Side-chain replacements in a minibinder against HxlR

Target, the HTH-type transcriptional activator HxlR: MDKTDPIYRADCPSRIVLDQIADKWSMMVLEVLREPQRFNAIKRRLDGVTQRVLTQTLRKLERNGMVKRKVLDGRVLGVEYSLTPLGESLQGPFSILFDWTLGNMAAIQDSQRRYDEQNQRRQN

Starting binder, 67 residues: DSYLASLSERELRRLYRRNFRRMQRYYRRYKRAAAAGDPETAARWKRRAIDALFAMMRIESAIEAKQ

Predicted complex (target, then binder):
Amino acid sequence: MDKTDPIYRADCPSRIVLDQIADKWSMMVLEVLREPQRFNAIKRRLDGVTQRVLTQTLRKLERNGMVKRKVLDGRVLGVEYSLTPLGESLQGPFSILFDWTLGNMAAIQDSQRRYDEQNQRRQN
Amino acid sequence: DSYLASLSERELRRLYRRNFRRMQRYYRRYKRAAAAGDPETAARWKRRAIDALFAMMRIESAIEAKQ
């Protein structure tokens, strides 16, 4: 399916908030922005993110009201990003999710191994 | 441009395992500090454990990009 298909247009107004904020790059960006940062500082801290993906992530978070963008003019040119009060309110829920993940990573990986071994035997 | 992109898949998997061990070590220190009633030390270890978790997620993305 391509992006001209009506059902998959990016401008669909019914997208849910969780779908917009709970991906890996969005969560990492929100964590980096505990302090205001310029674009290149965010990119350096998120090694592995491309400029395109980071740009798209920041625009999405801004559109959803989590991040604000400030153009620095006059003596210092550039753009600075920071959390809105709404974006800050996600720190608690995400901290709980990260704590759960840290405590359960080994169990999840064990489950993945068992599933993969089961499916390999099924194919043989 | 990216350090992770410069690594081979074998090097990335090695780096992933290193970060997994760090995450486990930092998580244990976090739990110990929390049990000792030292919230500032606990918060520092939790932040380091989360950093290791995020590094693992970035490494996974780099491995996927080579496939």
């Amino acid at each position: 399916m391509d992006k001209t298909d009506p059902i998959y247009r990016a401008d669909c107004p019914s997208r849910i908030v969780l779908d917009q904020i709970a991906d890996k790059w969005s969560m990492m960006v929100l964590e980096v922005l505990r302090e205001p940062q310029r674009f290149n500082a965010i990119k350096r801290r998120l090694d592995g993110v491309t400029q395109r993906v980071l740009t798209q992530t920041l625009r999405k978070l801004e559109r959803n009201g989590m991040v604000k963008r400030k153009v620095l003019d006059g003596r210092v040119l550039g753009v600075e990003y920071s959390l809105t009060p709404l974006g800050e309110s996600l720190q608690g829920p995400f901290s709980i999710l990260f704590d759960w993940t840290l405590g359960n990573m080994a169990a999840i990986q064990d489950s993945q191994r068992r599933y993969d071994e089961q499916n390999q035997r099924r194919q043989n | 441009d990216s350090y992770l992109a410069s690594l081979s898949e074998r090097e990335l998997r090695r780096l992933y395992r290193r970060n997994f061990r760090r995450m486990q070590r930092y998580y244990r220190r976090y739990k110990r500090a929390a049990a000792a009633g030292d919230p500032e030390t606990a918060a520092r270890w939790k932040r380091r454990a989360i950093d290791a978790l995020f590094a693992m997620m970035r490494i996974e993305s780099a491995i996927e990009a080579k496939q």

The binder's two helices face a site that includes the nonpolar target residues Met28, Phe98, Leu102 and Met105, the polar target residues Glu31, Ser95, Asp99 and Gln109, and a target loop carrying Asp47. All structures and binding outcomes here come from computation, not measurement. Each variant is compared with its template, the best design so far, and residues not marked as the target's are the binder's.

1. Met56, in helix 2, grazes target Met105 and Gln109. Which direction does binding move with p.Met56Thr? Prediction: Downward. Thr56 makes no lasting contact, probably because its short, branched side chain lacks methionine's reach. The starting design remains the template.

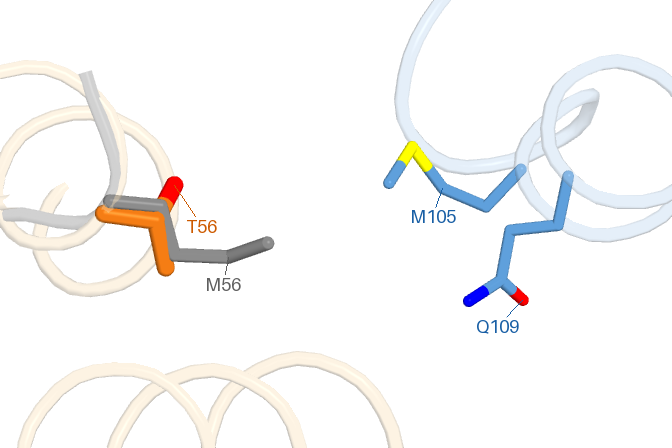
Replacement p.Met56Thr, with the old side chain in gray, the new one in orange, and target Met105 and Gln109 in blue. Only one of the repeated predictions is pictured each time, with dashes for its possible hydrogen bonds; some don't hold up in repeat predictions, and the text doesn't count them.

2. Leu4, in the opening loop, rests against target Asp47 and hydrogen-bonds to it through the backbone. Does binding survive p.Leu4Tyr intact? Prediction: No, it weakens. Tyr4 keeps the packing but loses the bond, suggesting that the ring displaces the loop. Elsewhere, target Asp99 trades its hydrogen bond with Tyr30 for a salt bridge with Lys46. The template stays.

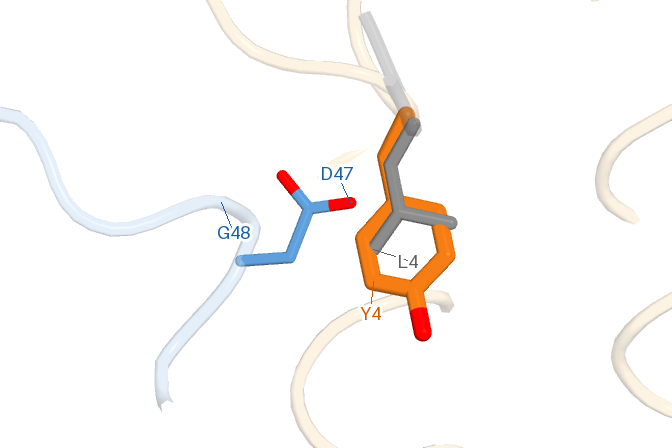
Replacement p.Leu4Tyr beside target Asp47 and Gly48.

3. Ile50, in helix 2, lies against target Phe98. Is p.Ile50Trp a gain, a loss, or neutral for binding? Prediction: Loss. Trp50 spreads over target Glu31, Ser95, Phe98, Asp99 and Leu102, hydrogen-bonding to that aspartate. Lys46 gains a salt bridge to target Asp99, but both Lys46 and Tyr30 lose their earlier hydrogen bonds. The bulky ring probably crowds its neighbors. The template is unchanged.

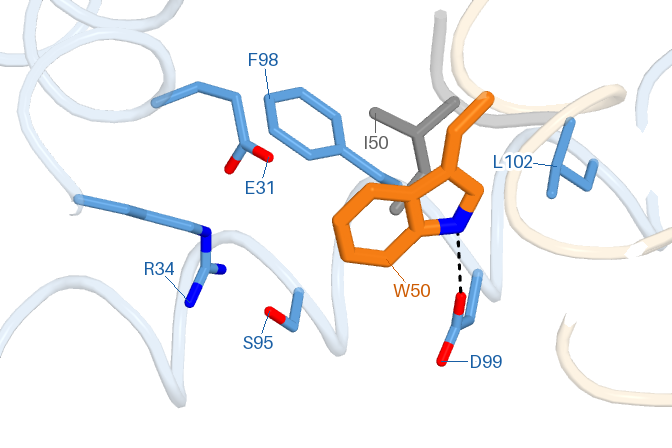
Replacement p.Ile50Trp among target Glu31, Ser95, Phe98, Asp99 and Leu102.

4. Phe54, in helix 2, nestles against target Met28, Glu31 and Phe98. If we introduce p.Phe54Arg, should we expect the binder to improve? Prediction: No, expect a steep decline. The binder can no longer be placed reliably on the target. Burying a charge beside nonpolar residues likely costs more than pairing with target Glu31 could repay. Phe54 stays.

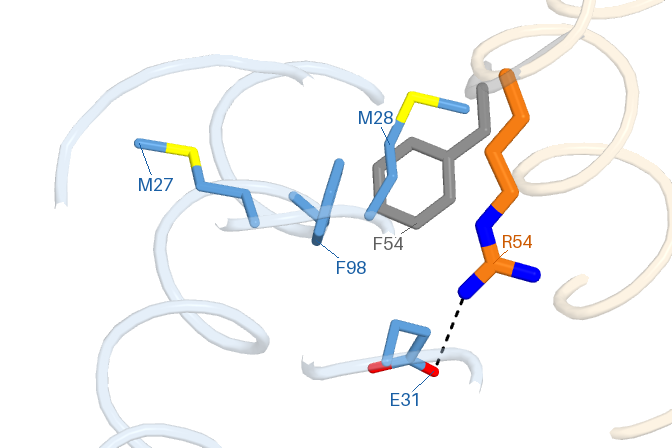
Replacement p.Phe54Arg near target Met28, Glu31 and Phe98.

5. In helix 1, Phe20 touches target Met105 and Gln109, and Tyr27 touches target Leu102 and Gly103. In helix 2, Lys46 hydrogen-bonds to target Ser95, while Ala55 has no regular partner. Which direction does binding move with p.Phe20Met/p.Tyr27Asp/p.Lys46Arg/p.Ala55Arg? Prediction: Upward, and this variant becomes the template. Met20 keeps the same partners, Asp27 keeps only target Leu102, and Arg55 has none. Arg46 hydrogen-bonds to both side chain and backbone of target Ser95 and forms a salt bridge with target Asp99, which releases Tyr30. Arginine's ability to donate several hydrogen bonds may help, but this variant cannot assign credit among the four replacements.

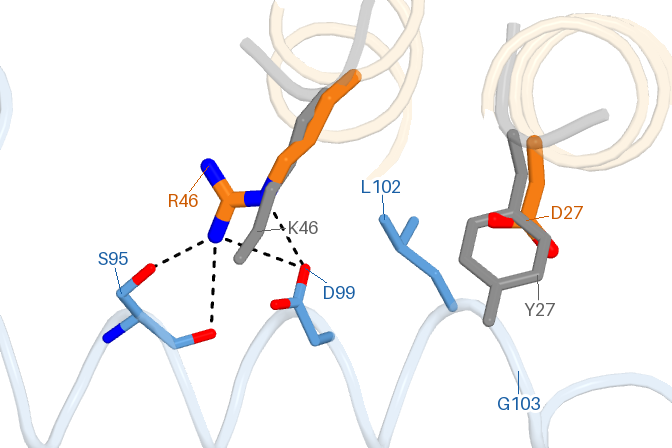
Replacements p.Lys46Arg/p.Tyr27Asp with target Ser95, Asp99, Leu102 and Gly103.

6. Tyr16, in helix 1, has no persistent target contact in this template. Does binding survive p.Tyr16Gln intact? Prediction: Yes, and it improves, giving a new template. Gln16 only brushes target Gln109. Elsewhere, Tyr30 regains its bond to target Asp99, Arg47 meets target Arg45, and Ile50 meets target Glu31, while Arg58 leaves target Trp25, Met28 and Leu46. The benefit may come from this resettling more than from glutamine's own contact.

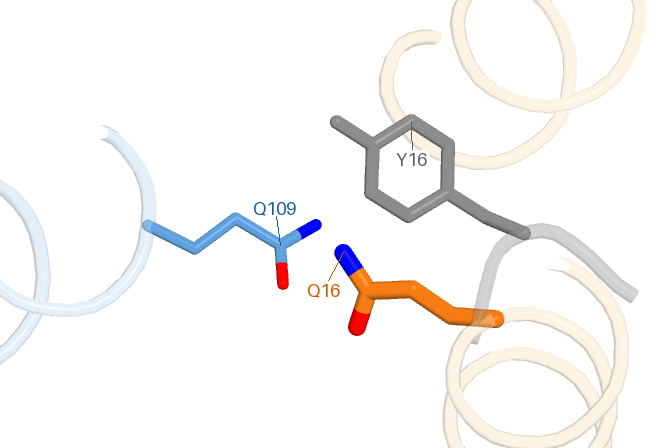
Replacement p.Tyr16Gln beside target Gln109.

7. Ser6, in the opening loop, makes no sustained target contact. Is p.Ser6Thr a gain, a loss, or neutral for binding? Prediction: Neutral. Thr6 also has no partner, so its extra methyl group presumably goes unused. The template is kept.

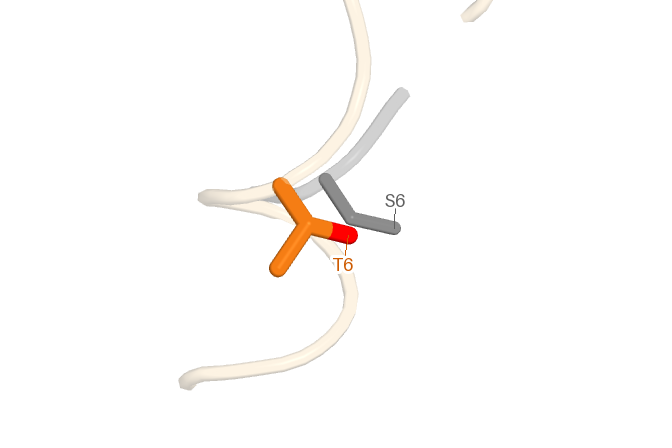
Replacement p.Ser6Thr, with no target residue near enough to draw.

8. Glu64, late in helix 2, sits clear of the target. If we introduce p.Glu64Ala, should we expect the binder to improve? Prediction: No, expect no meaningful change. Ala64 is equally distant, and both residues suit a helix, which probably explains the tolerance. Glu64 stays.

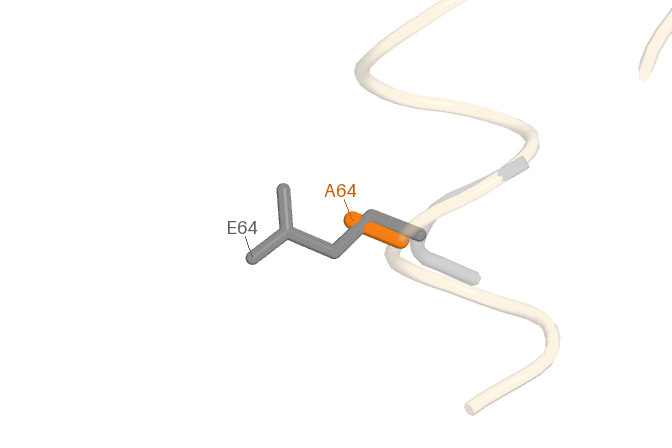
Replacement p.Glu64Ala, with no target residue within drawing range.

9. Asp27 touches target Leu102. Arg46 pairs with target Glu31 and Asp99 and bonds to target Ser95, near the like-charged target Arg34. Asp51, in helix 2, forms a salt bridge with target Arg45, and Phe54 contacts target Met28, Glu31, Leu46 and Phe98. Which direction does binding move with p.Asp27Ile/p.Arg46Tyr/p.Asp51Ala/p.Phe54Arg? Prediction: Sharply downward, with no dependable model of the complex. Since p.Phe54Arg is damaging alone, it may be enough, though removing three salt bridges could contribute. The template stands.

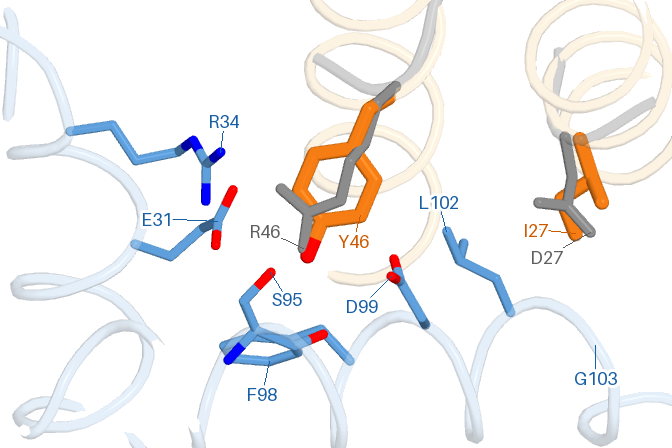
Replacements p.Arg46Tyr/p.Asp27Ile overlaid on the template's pose, with target Glu31, Ser95, Asp99 and Leu102.

10. Arg58, in helix 2, lies along target Asp47 and Gly48, forming a salt bridge with the aspartate and a hydrogen bond to its backbone. Does binding survive p.Arg58His intact? Prediction: Yes, and it improves, so this variant becomes the template. His58 touches both residues and hydrogen-bonds to the aspartate's side chain. Arg55 now also leans on target Asp47, while Arg46 loses its bond to the backbone of target Ser95. The compact ring may fit this loop better and leave room for Arg55.

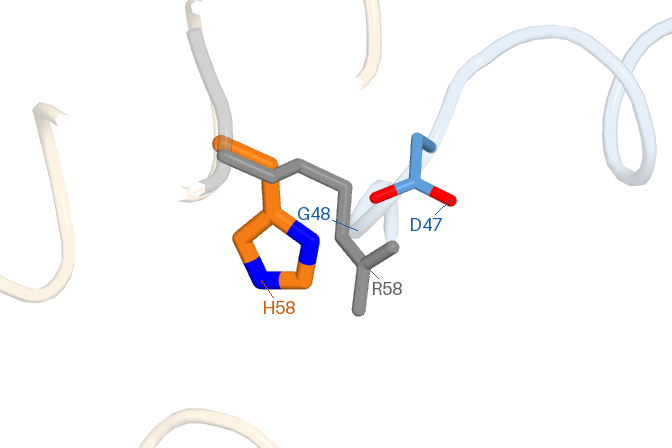
Replacement p.Arg58His beside target Asp47 and Gly48.

11. Met20 contacts target Met105, Ala106 and Gln109, and Lys31, also in helix 1, skims target Asp99 and Gly103. Arg46 engages target Glu31, Ser95 and Asp99, and Ile50 sits against target Glu31, Phe98 and Leu102. Is p.Met20Phe/p.Lys31Arg/p.Arg46Ala/p.Ile50Val a gain, a loss, or neutral for binding? Prediction: A large loss, with no trustworthy placement of the binder. Alanine cannot make arginine's salt bridges and valine offers less packing surface than isoleucine, but neither effect is isolated here. None of the four is carried forward.

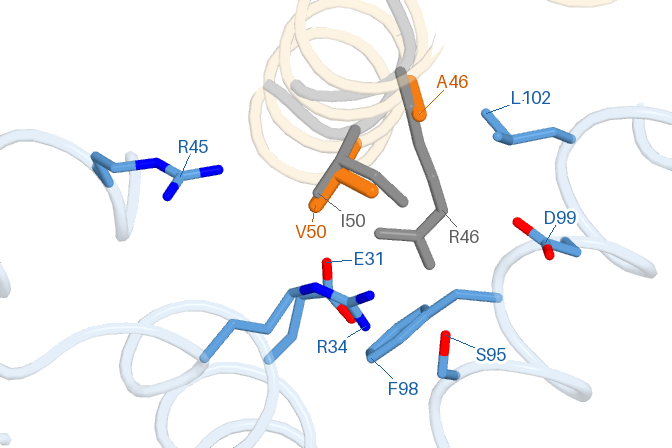
Replacements p.Ile50Val/p.Arg46Ala overlaid on the template's pose, with target Glu31, Ser95, Phe98, Asp99 and Leu102.

12. Ile50 contacts target Glu31, Phe98 and Leu102. If we introduce p.Ile50Glu, should we expect the binder to improve? Prediction: No, expect a severe decline. No convincing complex emerges, probably because the acid would be buried beside nonpolar residues and repelled by target Glu31. Ile50 stays.

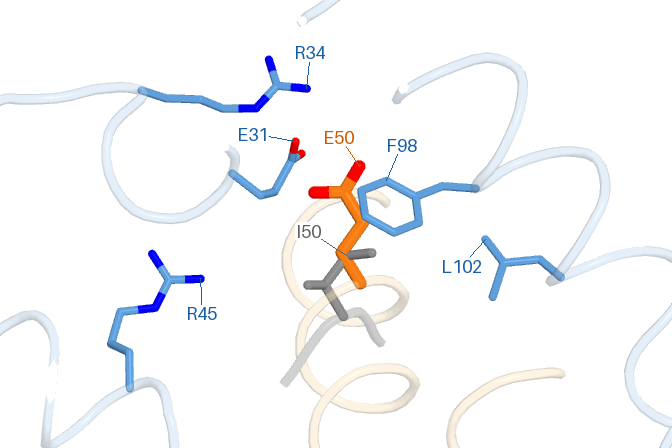
Replacement p.Ile50Glu among target Glu31, Arg34, Arg45, Phe98 and Leu102.

13. Ala49, in helix 2, abuts target Leu102. Which direction does binding move with p.Ala49Phe? Prediction: Steeply downward. The binder's position becomes uncertain, suggesting that a space suited to a methyl group cannot hold a ring. Ala49 is retained.

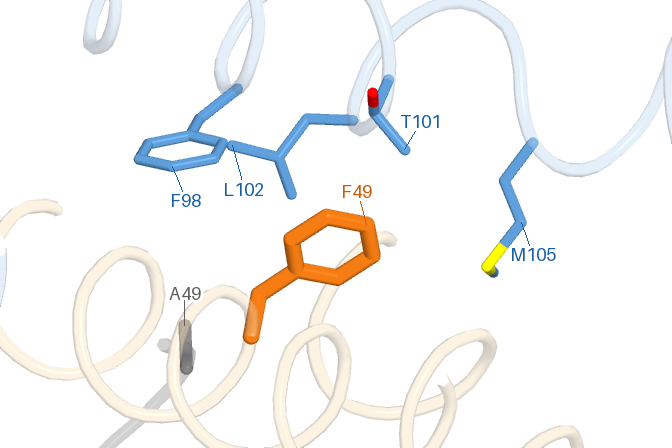
Replacement p.Ala49Phe near target Phe98, Thr101, Leu102 and Met105.

14. Asp27 rests on target Leu102. Does binding survive p.Asp27Tyr intact? Prediction: No, it weakens. Tyr27 touches target Leu102 and Gly103, and Arg46 regains its bond to the backbone of target Ser95, so the contacts do not explain the decline. This reversal does suggest that aspartate contributes to the gain in variant 5. The template holds.

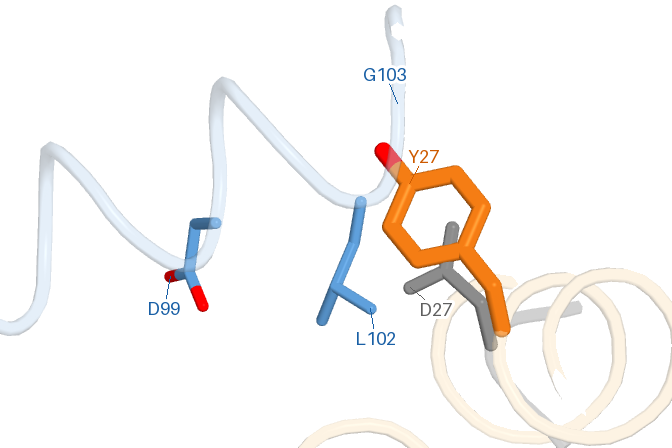
Replacement p.Asp27Tyr with target Asp99, Leu102 and Gly103.

15. Arg47, in helix 2, lies against target Arg45, another positive residue. Is p.Arg47Val a gain, a loss, or neutral for binding? Prediction: A large loss. The binder shifts, bringing Val47 onto target Met28 and Glu31 and pairing Glu40 with target Arg45. Arg46 loses its salt bridge to target Glu31, Met20 leaves target Gln109, and target Asp99 loses Tyr30 while nearing the like-charged Asp27. The long arginine may help maintain an alignment worth more than any repulsion costs. Arg47 stays.

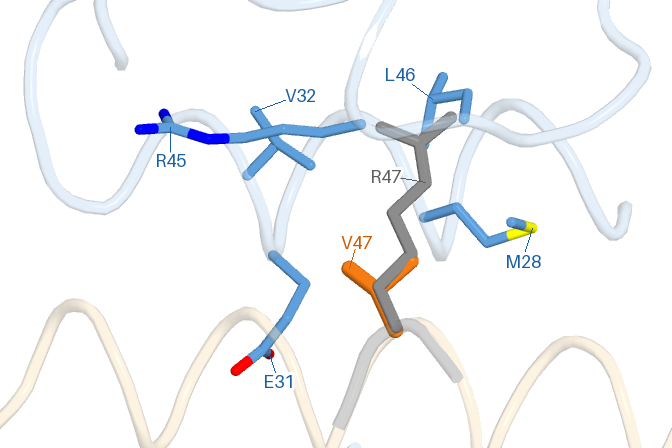
Replacement p.Arg47Val, with the template overlaid on the variant's pose, near target Met28, Glu31 and Arg45.

16. Asp27 has target Leu102 as its only partner. If we introduce p.Asp27His, should we expect the binder to improve? Prediction: No, expect a large decline. His27 keeps that contact, but Tyr30 releases target Asp99 and Arg55 stops packing against target Asp47. His58 switches its bond to the backbone of target Asp47 and touches target Trp25, while Phe54 reaches target Leu46. With tyrosine also unfavorable, position 27 may prefer a small or acidic side chain to a ring. Asp27 remains.

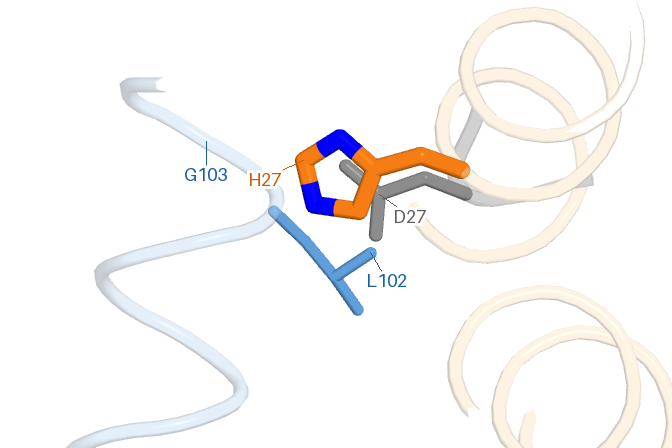
Replacement p.Asp27His beside target Leu102 and Gly103.

17. Gln16 brushes target Gln109, Tyr30 in helix 1 hydrogen-bonds to target Asp99, Arg47 touches target Arg45, and Arg55 forms a salt bridge with target Asp47. Which direction does binding move with p.Gln16Leu/p.Tyr30His/p.Arg47Asn/p.Arg55Ala? Prediction: Far downward, with no reliable binding arrangement. Shorter side chains at 30, 47 and 55 may fail to reach their partners, but no single replacement can be blamed. The template is unchanged.

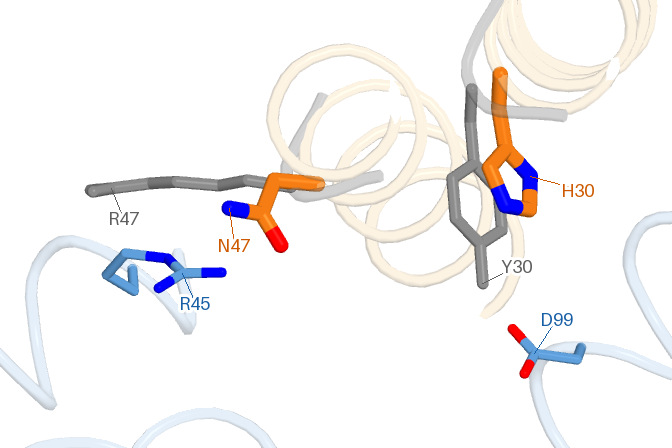
Replacements p.Arg47Asn/p.Tyr30His with target Arg45 and Asp99.

The best design overall is variant 10, which is predicted to bind far better than the starting binder and has a confidently modelled interface. It carries p.Tyr16Gln/p.Phe20Met/p.Tyr27Asp/p.Lys46Arg/p.Ala55Arg/p.Arg58His.

Its sequence: DSYLASLSERELRRLQRRNMRRMQRYDRRYKRAAAAGDPETAARWRRRAIDALFRMMHIESAIEAKQ

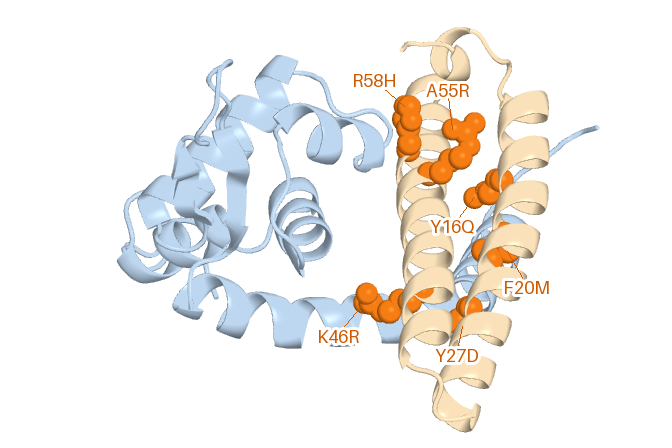
The whole final complex, with the target pale blue, the binder pale orange, and side chains that differ from the start as orange spheres.

Against HxlR, the predictions favor a closely fitted nonpolar center: a small residue at 49, isoleucine at 50 and phenylalanine at 54, together facing target Met28, Phe98 and Leu102. Met20, Met23, Leu53 and Met57 extend this packing, though none is tested alone, and methionine is preferred to threonine at 56.

Around that center, the favored design uses polar side chains. Arg46 reaches target Glu31, Ser95 and Asp99, Tyr30 bonds to target Asp99, Asp51 pairs with target Arg45, and Arg55 and His58 hold target Asp47. Single replacements support Gln16, Asp27, Arg47 and His58, whereas the case for the others rests on contacts and combined changes.

The predictions disfavor charge at 50 or 54, rings at 4, 27, 49 or 50, and valine in place of Arg47. They favor preserving the fit of the whole interface over simply adding contacts or removing an apparent charge clash.